# Fitting a nanobody to a HEPN domain

How does a binder cover an oily patch ringed by charges? This site on a HEPN domain-containing protein from Candidatus Nomurabacteria mixes aromatic and aliphatic side chains with acids, bases and histidines, mostly on helices. Burying nonpolar surface is generally favorable, but polar groups that lose their water need new partners.

Target sequence: MSNQELIKFWFNSSKKDWEVVAVLMRSKSYMHALFFSHLSLEKYLKGMIVSNGGESPISHDLLLLAKRAKINLTDEHAKLLYEVNAFNIKARYDDYKNSFYKKATSEFTKKYISKINKFIIWLKKQ

Starting nanobody: EVQLVESGGGLVQAGGSLRLSCVASGINIENGALAWYRQPPGNERDWVATIFGKDTLYADSVKGRFTVSRDNAKNTLYLQMNSLEPEDTATYYCWDYDRDIWGQGTLVTVSS

Predicted starting complex, target first:
Amino acid sequence: MSNQELIKFWFNSSKKDWEVVAVLMRSKSYMHALFFSHLSLEKYLKGMIVSNGGESPISHDLLLLAKRAKINLTDEHAKLLYEVNAFNIKARYDDYKNSFYKKATSEFTKKYISKINKFIIWLKKQ
Amino acid sequence: EVQLVESGGGLVQAGGSLRLSCVASGINIENGALAWYRQPPGNERDWVATIFGKDTLYADSVKGRFTVSRDNAKNTLYLQMNSLEPEDTATYYCWDYDRDIWGQGTLVTVSS
């Protein structure tokens, strides 16, 4: 796969995963919508890393990925990425999942989906 | 030496069924997040289904017809596809989220 094809793959895969968020929101699968929002953002950052000539690390840590993509995060963005990192872990592990399911209300989920979407729009301007 | 290998694809008549397998080697898929994606001819790769611990999620287009499952003893992910339609024609890929590893795909062709 050429470098340009790999870049397109990451960005298109990110876009497709963001479309899944909408499906999960309509079905009220809020915990999983948050997981896919993390996944979409992760893939977008990996696309940015490859666009800059880097190699995408095997990592789900959004703060690490943003650093490798050479993004100058605001304090607000760094806090957001720290919070969103937990959606990957909490949505997958049984020990945390029951309590996270209760926290992932419609209002909670819409709040973070909106913040992540705005962050992705900001990333596109960088 | 980590690999995902899909199998079970083939030619099937509309309304038929197929079961796809994805055998993992070099990793343990127990409790992981794994997914099936498909790439129709000339199109981009689309999400089909995800298994996530004990939870399963499905794209609207396959809900009620496809079932994803996992056999931890065999380290294998399955996709049971029923009531197949020509629109289901695609190369089906298995994906491991944690390691960002794709299989090479298995072709499913649904004829009318």

All structures and binding changes here come from computer prediction, with nothing measured at the bench. Residues are numbered sequentially along each chain, without an antibody numbering scheme. Each mutant is built from and compared with the working design, the best nanobody so far. Residues belong to the nanobody unless identified as the target's.

## 1. Phe52Arg

Phe52Arg is predicted to bind much more weakly. Phe52, in CDR2, rests against target His32, Phe35, Ala91 and Arg92. The mutant cannot be placed reliably, but a positive charge plausibly suits this partly nonpolar spot, beside a target arginine, poorly.

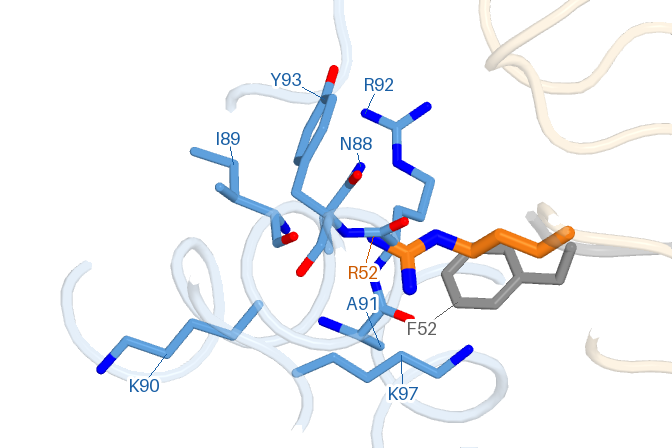
Phe52Arg overlaid on the earlier pose, with the old side chain gray, the new one orange and target residues, including Ala91 and Arg92, blue. In every panel, a dashed line is a polar contact in that particular model; the discussion ignores those that don't recur across predictions.

## 2. Ala33Val + Asp100Gln

With Ala33Val + Asp100Gln, predicted affinity increases greatly. In CDR1, Ala33 only grazes target Phe35, whereas valine sits against target Phe35 and Arg92. In CDR3, Asp100 touches target Trp10 and forms a salt bridge with target Lys46. Glutamine instead hydrogen-bonds to target Glu42, Lys46 and His60, its neutral amide able both to donate and to accept. Either swap could supply the gain, and both enter the working design.

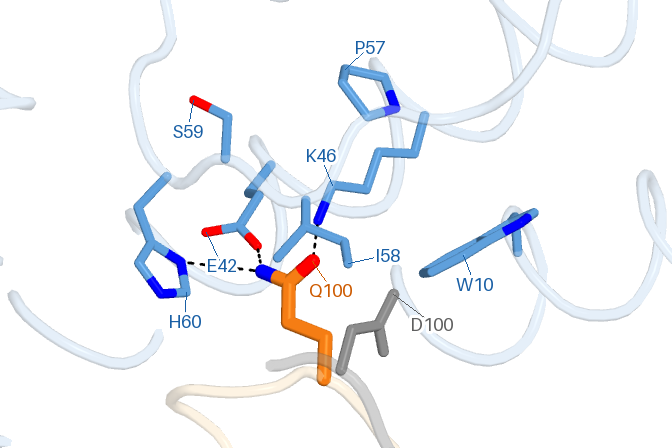
Asp100Gln with target Trp10, Glu42, Lys46 and His60.

## 3. Phe52Leu + Asp98Tyr

Phe52Leu + Asp98Tyr is expected to be a far weaker binder. The pair removes both the aromatic ring at 52 and the charge through which Asp98, in CDR3, pairs with target Arg92. No dependable complex emerges, and the two effects cannot be separated.

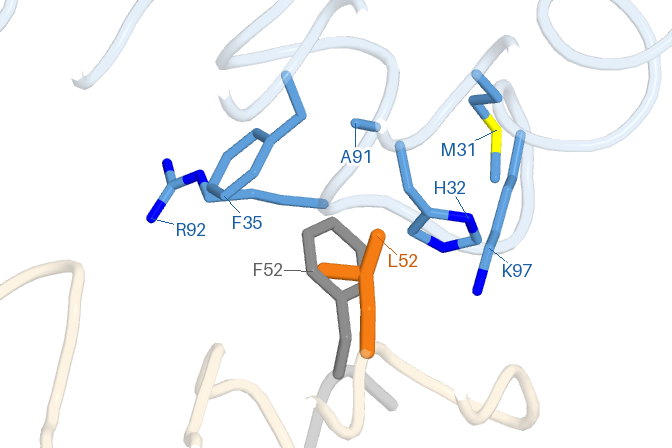
Phe52Leu with target His32, Phe35, Ala91 and Arg92.

## 4. Phe52Glu

Predicted affinity decreases sharply with Phe52Glu. An acid might seem a partner for target Arg92, yet the nanobody's placement becomes uncertain. Since both charges fare badly here, losing the ring's packing against target His32 and Phe35 is the likely common cause.

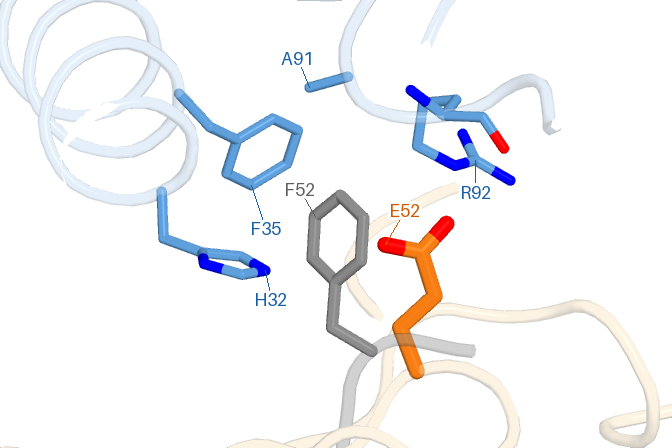
Phe52Glu overlaid on the earlier pose, with target His32, Phe35 and Arg92.

## 5. Tyr97Val

Tyr97Val is predicted to bind far more weakly. Tyr97, in CDR3, lies against target Phe35 and Leu39 while hydrogen-bonding to target His60 and Asn88. Valine keeps the nonpolar partners but loses the polar ones, suggesting that hydrophobic contact alone is insufficient here.

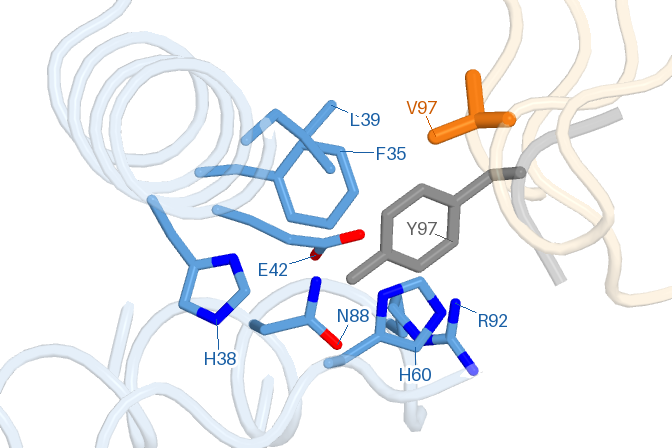
Tyr97Val with target Phe35, Leu39, His60 and Asn88.

## 6. Val33Phe + Gln100Glu

For Val33Phe + Gln100Glu, predicted affinity decreases. Glu100 forms a salt bridge with target Lys46, but loses the amide's hydrogen bonds and puts negative charge near target Glu42. Phe33 meets target Phe35 and Leu39, while Phe52 and Tyr97 lose contact with target Phe35. Repulsion and crowding may both contribute.

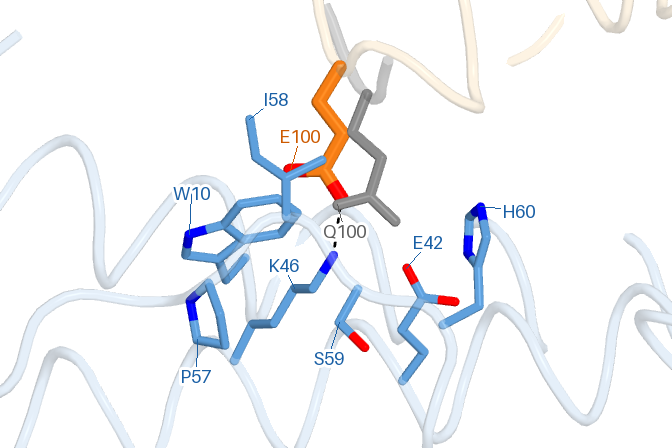
Gln100Glu with target Glu42, Lys46, Ile58 and His60.

## 7. Val33Thr

A much weaker binder is expected from Val33Thr. Threonine resembles valine in shape, but has a hydroxyl in place of a methyl. Packing against target Phe35 and Arg92 dwindles to a glancing touch on the former. Elsewhere, Asp55 separates from target His32, and Asp60 loses its salt bridge to target Arg26. This spot appears to need a compact nonpolar surface.

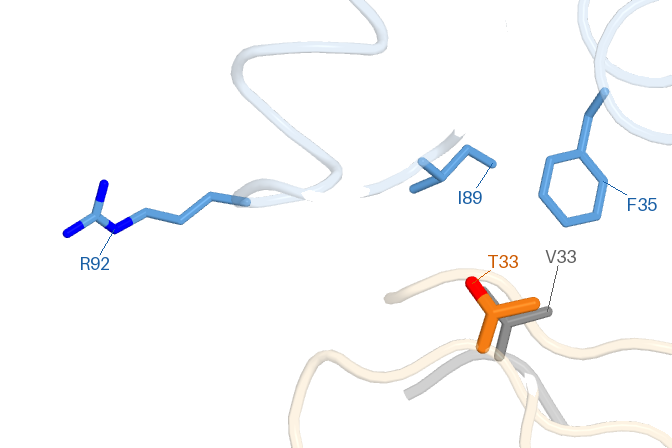
Val33Thr with target Phe35, Ile89 and Arg92.

## 8. Phe52Gln + Asp98Gln

Phe52Gln + Asp98Gln brings a large decrease in predicted affinity. Amides replace the ring beside target Phe35 and the acid paired with target Arg92. Either loss could matter, and the modelled arrangement is too uncertain to reveal new contacts.

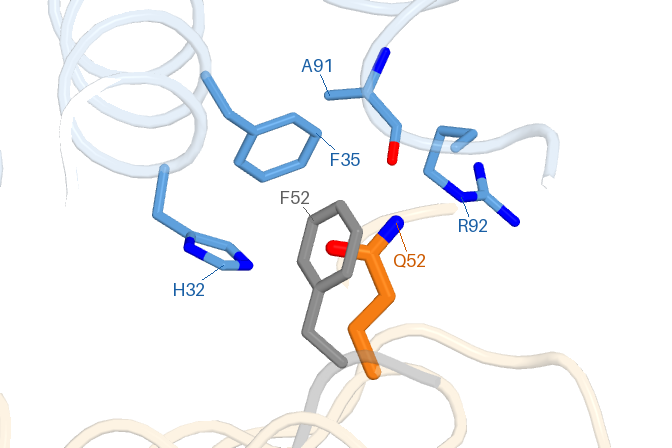
Phe52Gln overlaid on the earlier pose, with target His32, Phe35 and Arg92.

## 9. Tyr97Gln + Asp98Ser

Tyr97Gln + Asp98Ser is predicted to bind much more weakly. With no trustworthy geometry, we can reason only from chemistry. Glutamine can hydrogen-bond but lacks tyrosine's reach and broad face, and serine cannot preserve the salt bridge to target Arg92.

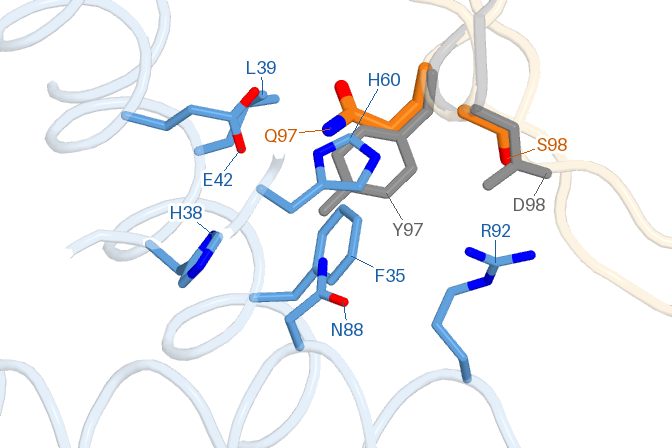
Tyr97Gln + Asp98Ser overlaid on the earlier pose, with target Phe35, His60, Asn88 and Arg92.

## 10. Gly53Asn + Leu57Val

Gly53Asn + Leu57Val is predicted to bind more tightly. Gly53 has no stable partner, whereas asparagine hydrogen-bonds to target Asp94. The smaller Val57 retains leucine's contacts with target Leu24 and His32. Although Glu44 loses its hydrogen bond to target Asn12, both CDR2 swaps join the working design, their individual contributions unknown.

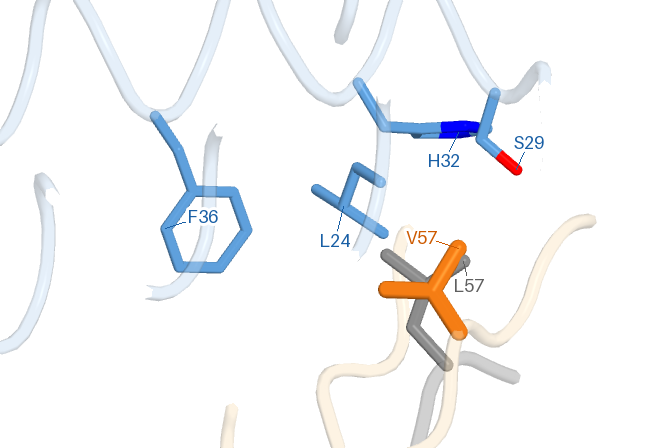
Leu57Val with target Leu24, His32 and Phe36.

## 11. Tyr97Arg

Predicted affinity increases with Tyr97Arg. Like tyrosine, arginine lies against target Phe35 and Leu39 and hydrogen-bonds to target His60 and Asn88. It adds a hydrogen bond to target His38, and a salt bridge replaces the hydrogen bond to target Glu42. Its long carbon stem and charged tip probably satisfy both kinds of surface. Other contacts shift, including the loss of Asn53's bond to target Asp94. The working design now carries Arg97.

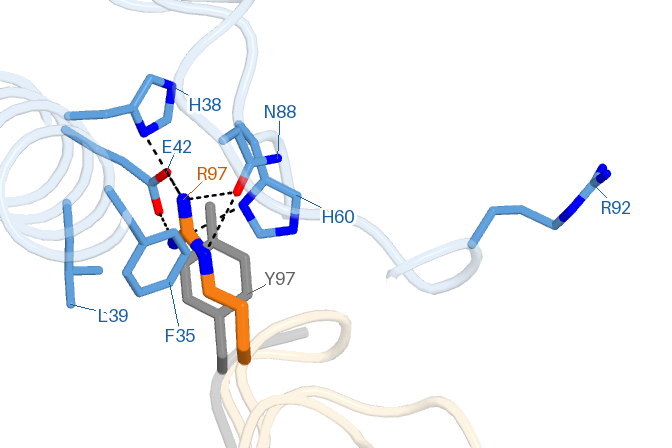
Tyr97Arg with target Phe35, His38, Glu42, His60 and Asn88.

## 12. Val33Trp + Thr50Phe

Val33Trp + Thr50Phe is expected to be a much weaker binder. Position 33 exchanges target Phe35 for target Phe36. In CDR2, Thr50 only brushes target Phe36, whereas phenylalanine presses against it and target His32. Meanwhile, Phe52 loses target His32 and Lys54 loses its salt bridge to target Asp94, suggesting that the added bulk displaces useful contacts.

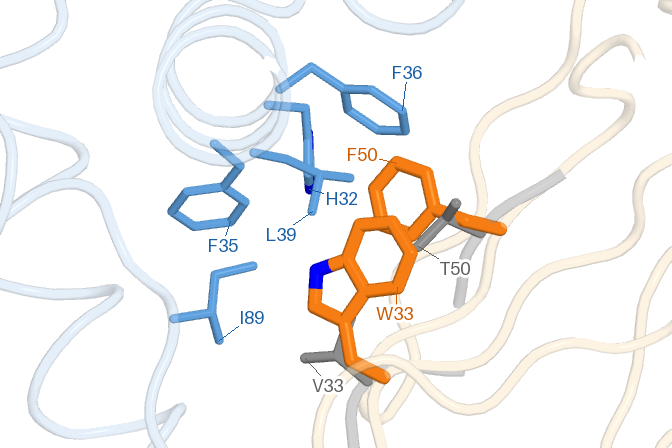
Val33Trp + Thr50Phe with target His32, Phe35, Phe36 and Ile89.

## 13. Asn31Tyr + Phe52Leu

With Asn31Tyr + Phe52Leu, predicted affinity decreases steeply. Asn31, in CDR1, touches target Ala91, but tyrosine finds no lasting partner. Leu52 keeps target His32 and Phe35 while losing target Ile89 and Tyr93, which the ring reaches in the working design. Framework hydrogen bonds to target Asn12 and Asp17 also disappear. Neither swap can be blamed alone.

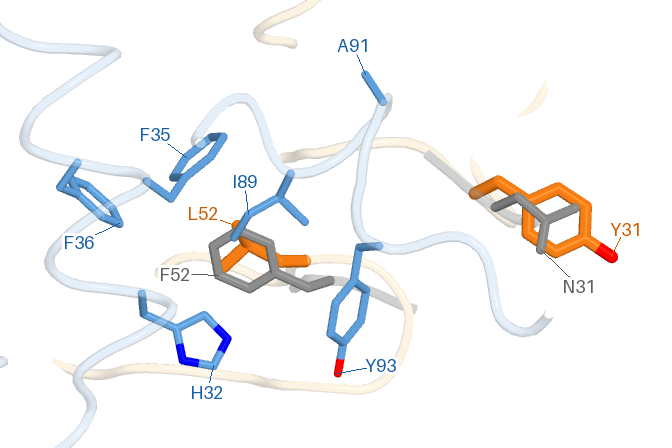
Asn31Tyr + Phe52Leu with target His32, Phe35, Ile89, Ala91 and Tyr93.

## 14. Asp55Tyr + Arg97Asn

Asp55Tyr + Arg97Asn is predicted to bind far more weakly. In the working design, Asp55 of CDR2 pairs with target Lys97, and the nanobody's Arg97 with target Glu42. Removing these charges may explain the result, though the mutant yields no convincing complex to inspect.

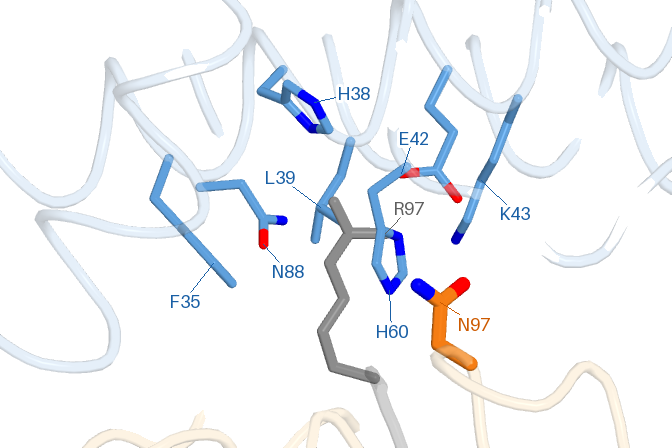
Arg97Asn with target His38, Glu42, His60 and Asn88.

## 15. Lys54Tyr + Gln100Lys

A far weaker binder is expected from Lys54Tyr + Gln100Lys. Tyrosine cannot reproduce the salt bridge from Lys54, in CDR2, to target Asp94. Lys100 might attract target Glu42, but could repel target Lys46 and cannot accept hydrogen bonds. These remain inferences because the binding geometry is unresolved.

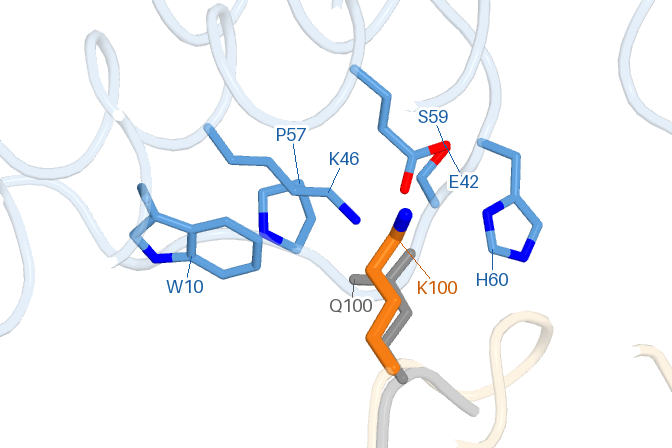
Gln100Lys overlaid on the earlier pose, with target Glu42, Lys46 and His60.

## 16. Thr50Leu

Thr50Leu greatly decreases predicted affinity. Leucine turns a faint touch on target Phe36 into packing against target Phe35 and Phe36. However, Phe52 loses target His32 and Phe35, and Asn31 loses target Ala91. The local gain seems to come at the expense of the neighboring fit.

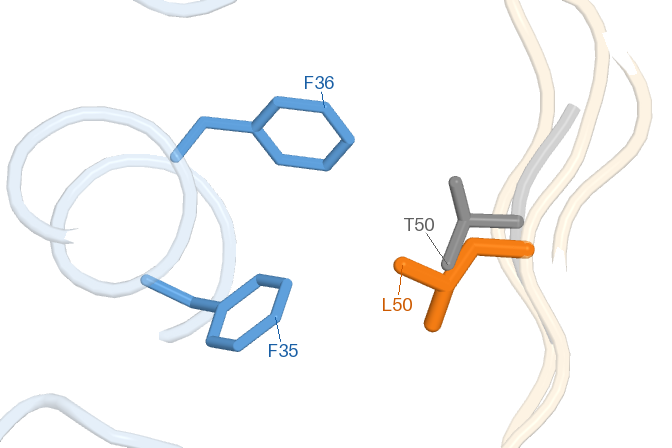
Thr50Leu with target Phe35 and Phe36.

## 17. Val33Phe + Asp55Glu

Val33Phe + Asp55Glu is predicted to bind much more weakly. Val33 fits against target Phe35 and Ile89, while Asp55 hydrogen-bonds to target Tyr93 and pairs with target Lys97. Both swaps enlarge the side chain without changing its charge, so size may be at fault, but no reliable structure confirms this.

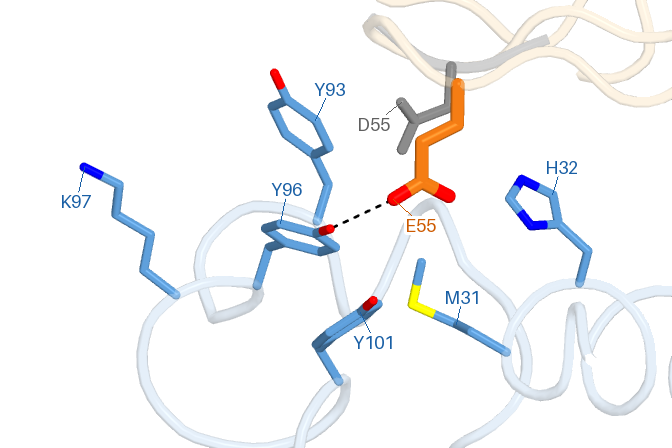
Asp55Glu with target His32, Tyr93 and Lys97.

## What this target wants from a binder

The best design carries Ala33Val + Gly53Asn + Leu57Val + Tyr97Arg + Asp100Gln. It is predicted to bind much more tightly than the starting nanobody, and its interface is modelled with moderate confidence.

Final sequence: EVQLVESGGGLVQAGGSLRLSCVASGINIENGVLAWYRQPPGNERDWVATIFNKDTVYADSVKGRFTVSRDNAKNTLYLQMNSLEPEDTATYYCWDRDRQIWGQGTLVTVSS

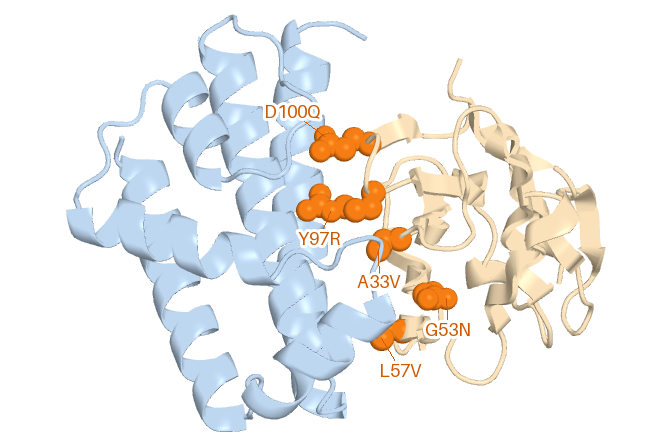
The final complex, with the target pale blue, the nanobody pale orange and side chains that differ from the start as orange spheres.

The predictions favor surrounding target Phe35 with an aromatic ring at 52, a compact nonpolar side chain at 33, and a long one at 97 whose polar tip reaches target Glu42, His60 and Asn88. Phenylalanine, valine and arginine, respectively, do best among those tried. A neutral amide at 100, Asn53 and Val57 also belong to favored designs, though each enters as part of a pair.

Around this core, Lys54 and Asp55 complement target charges. The framework, never varied here, contributes Trp47 against target Val20 and Phe36, along with polar contacts from Tyr37, Glu44, Asp46 and Asp60.

The predictions discourage charge at 52, threonine at 33, a short side chain at 97 and extra bulk at 50. Less directly, paired swaps argue against large rings at 33, charge at 100 and replacing Asp98. A new contact appears worthwhile only if the packing around target Phe35 survives it.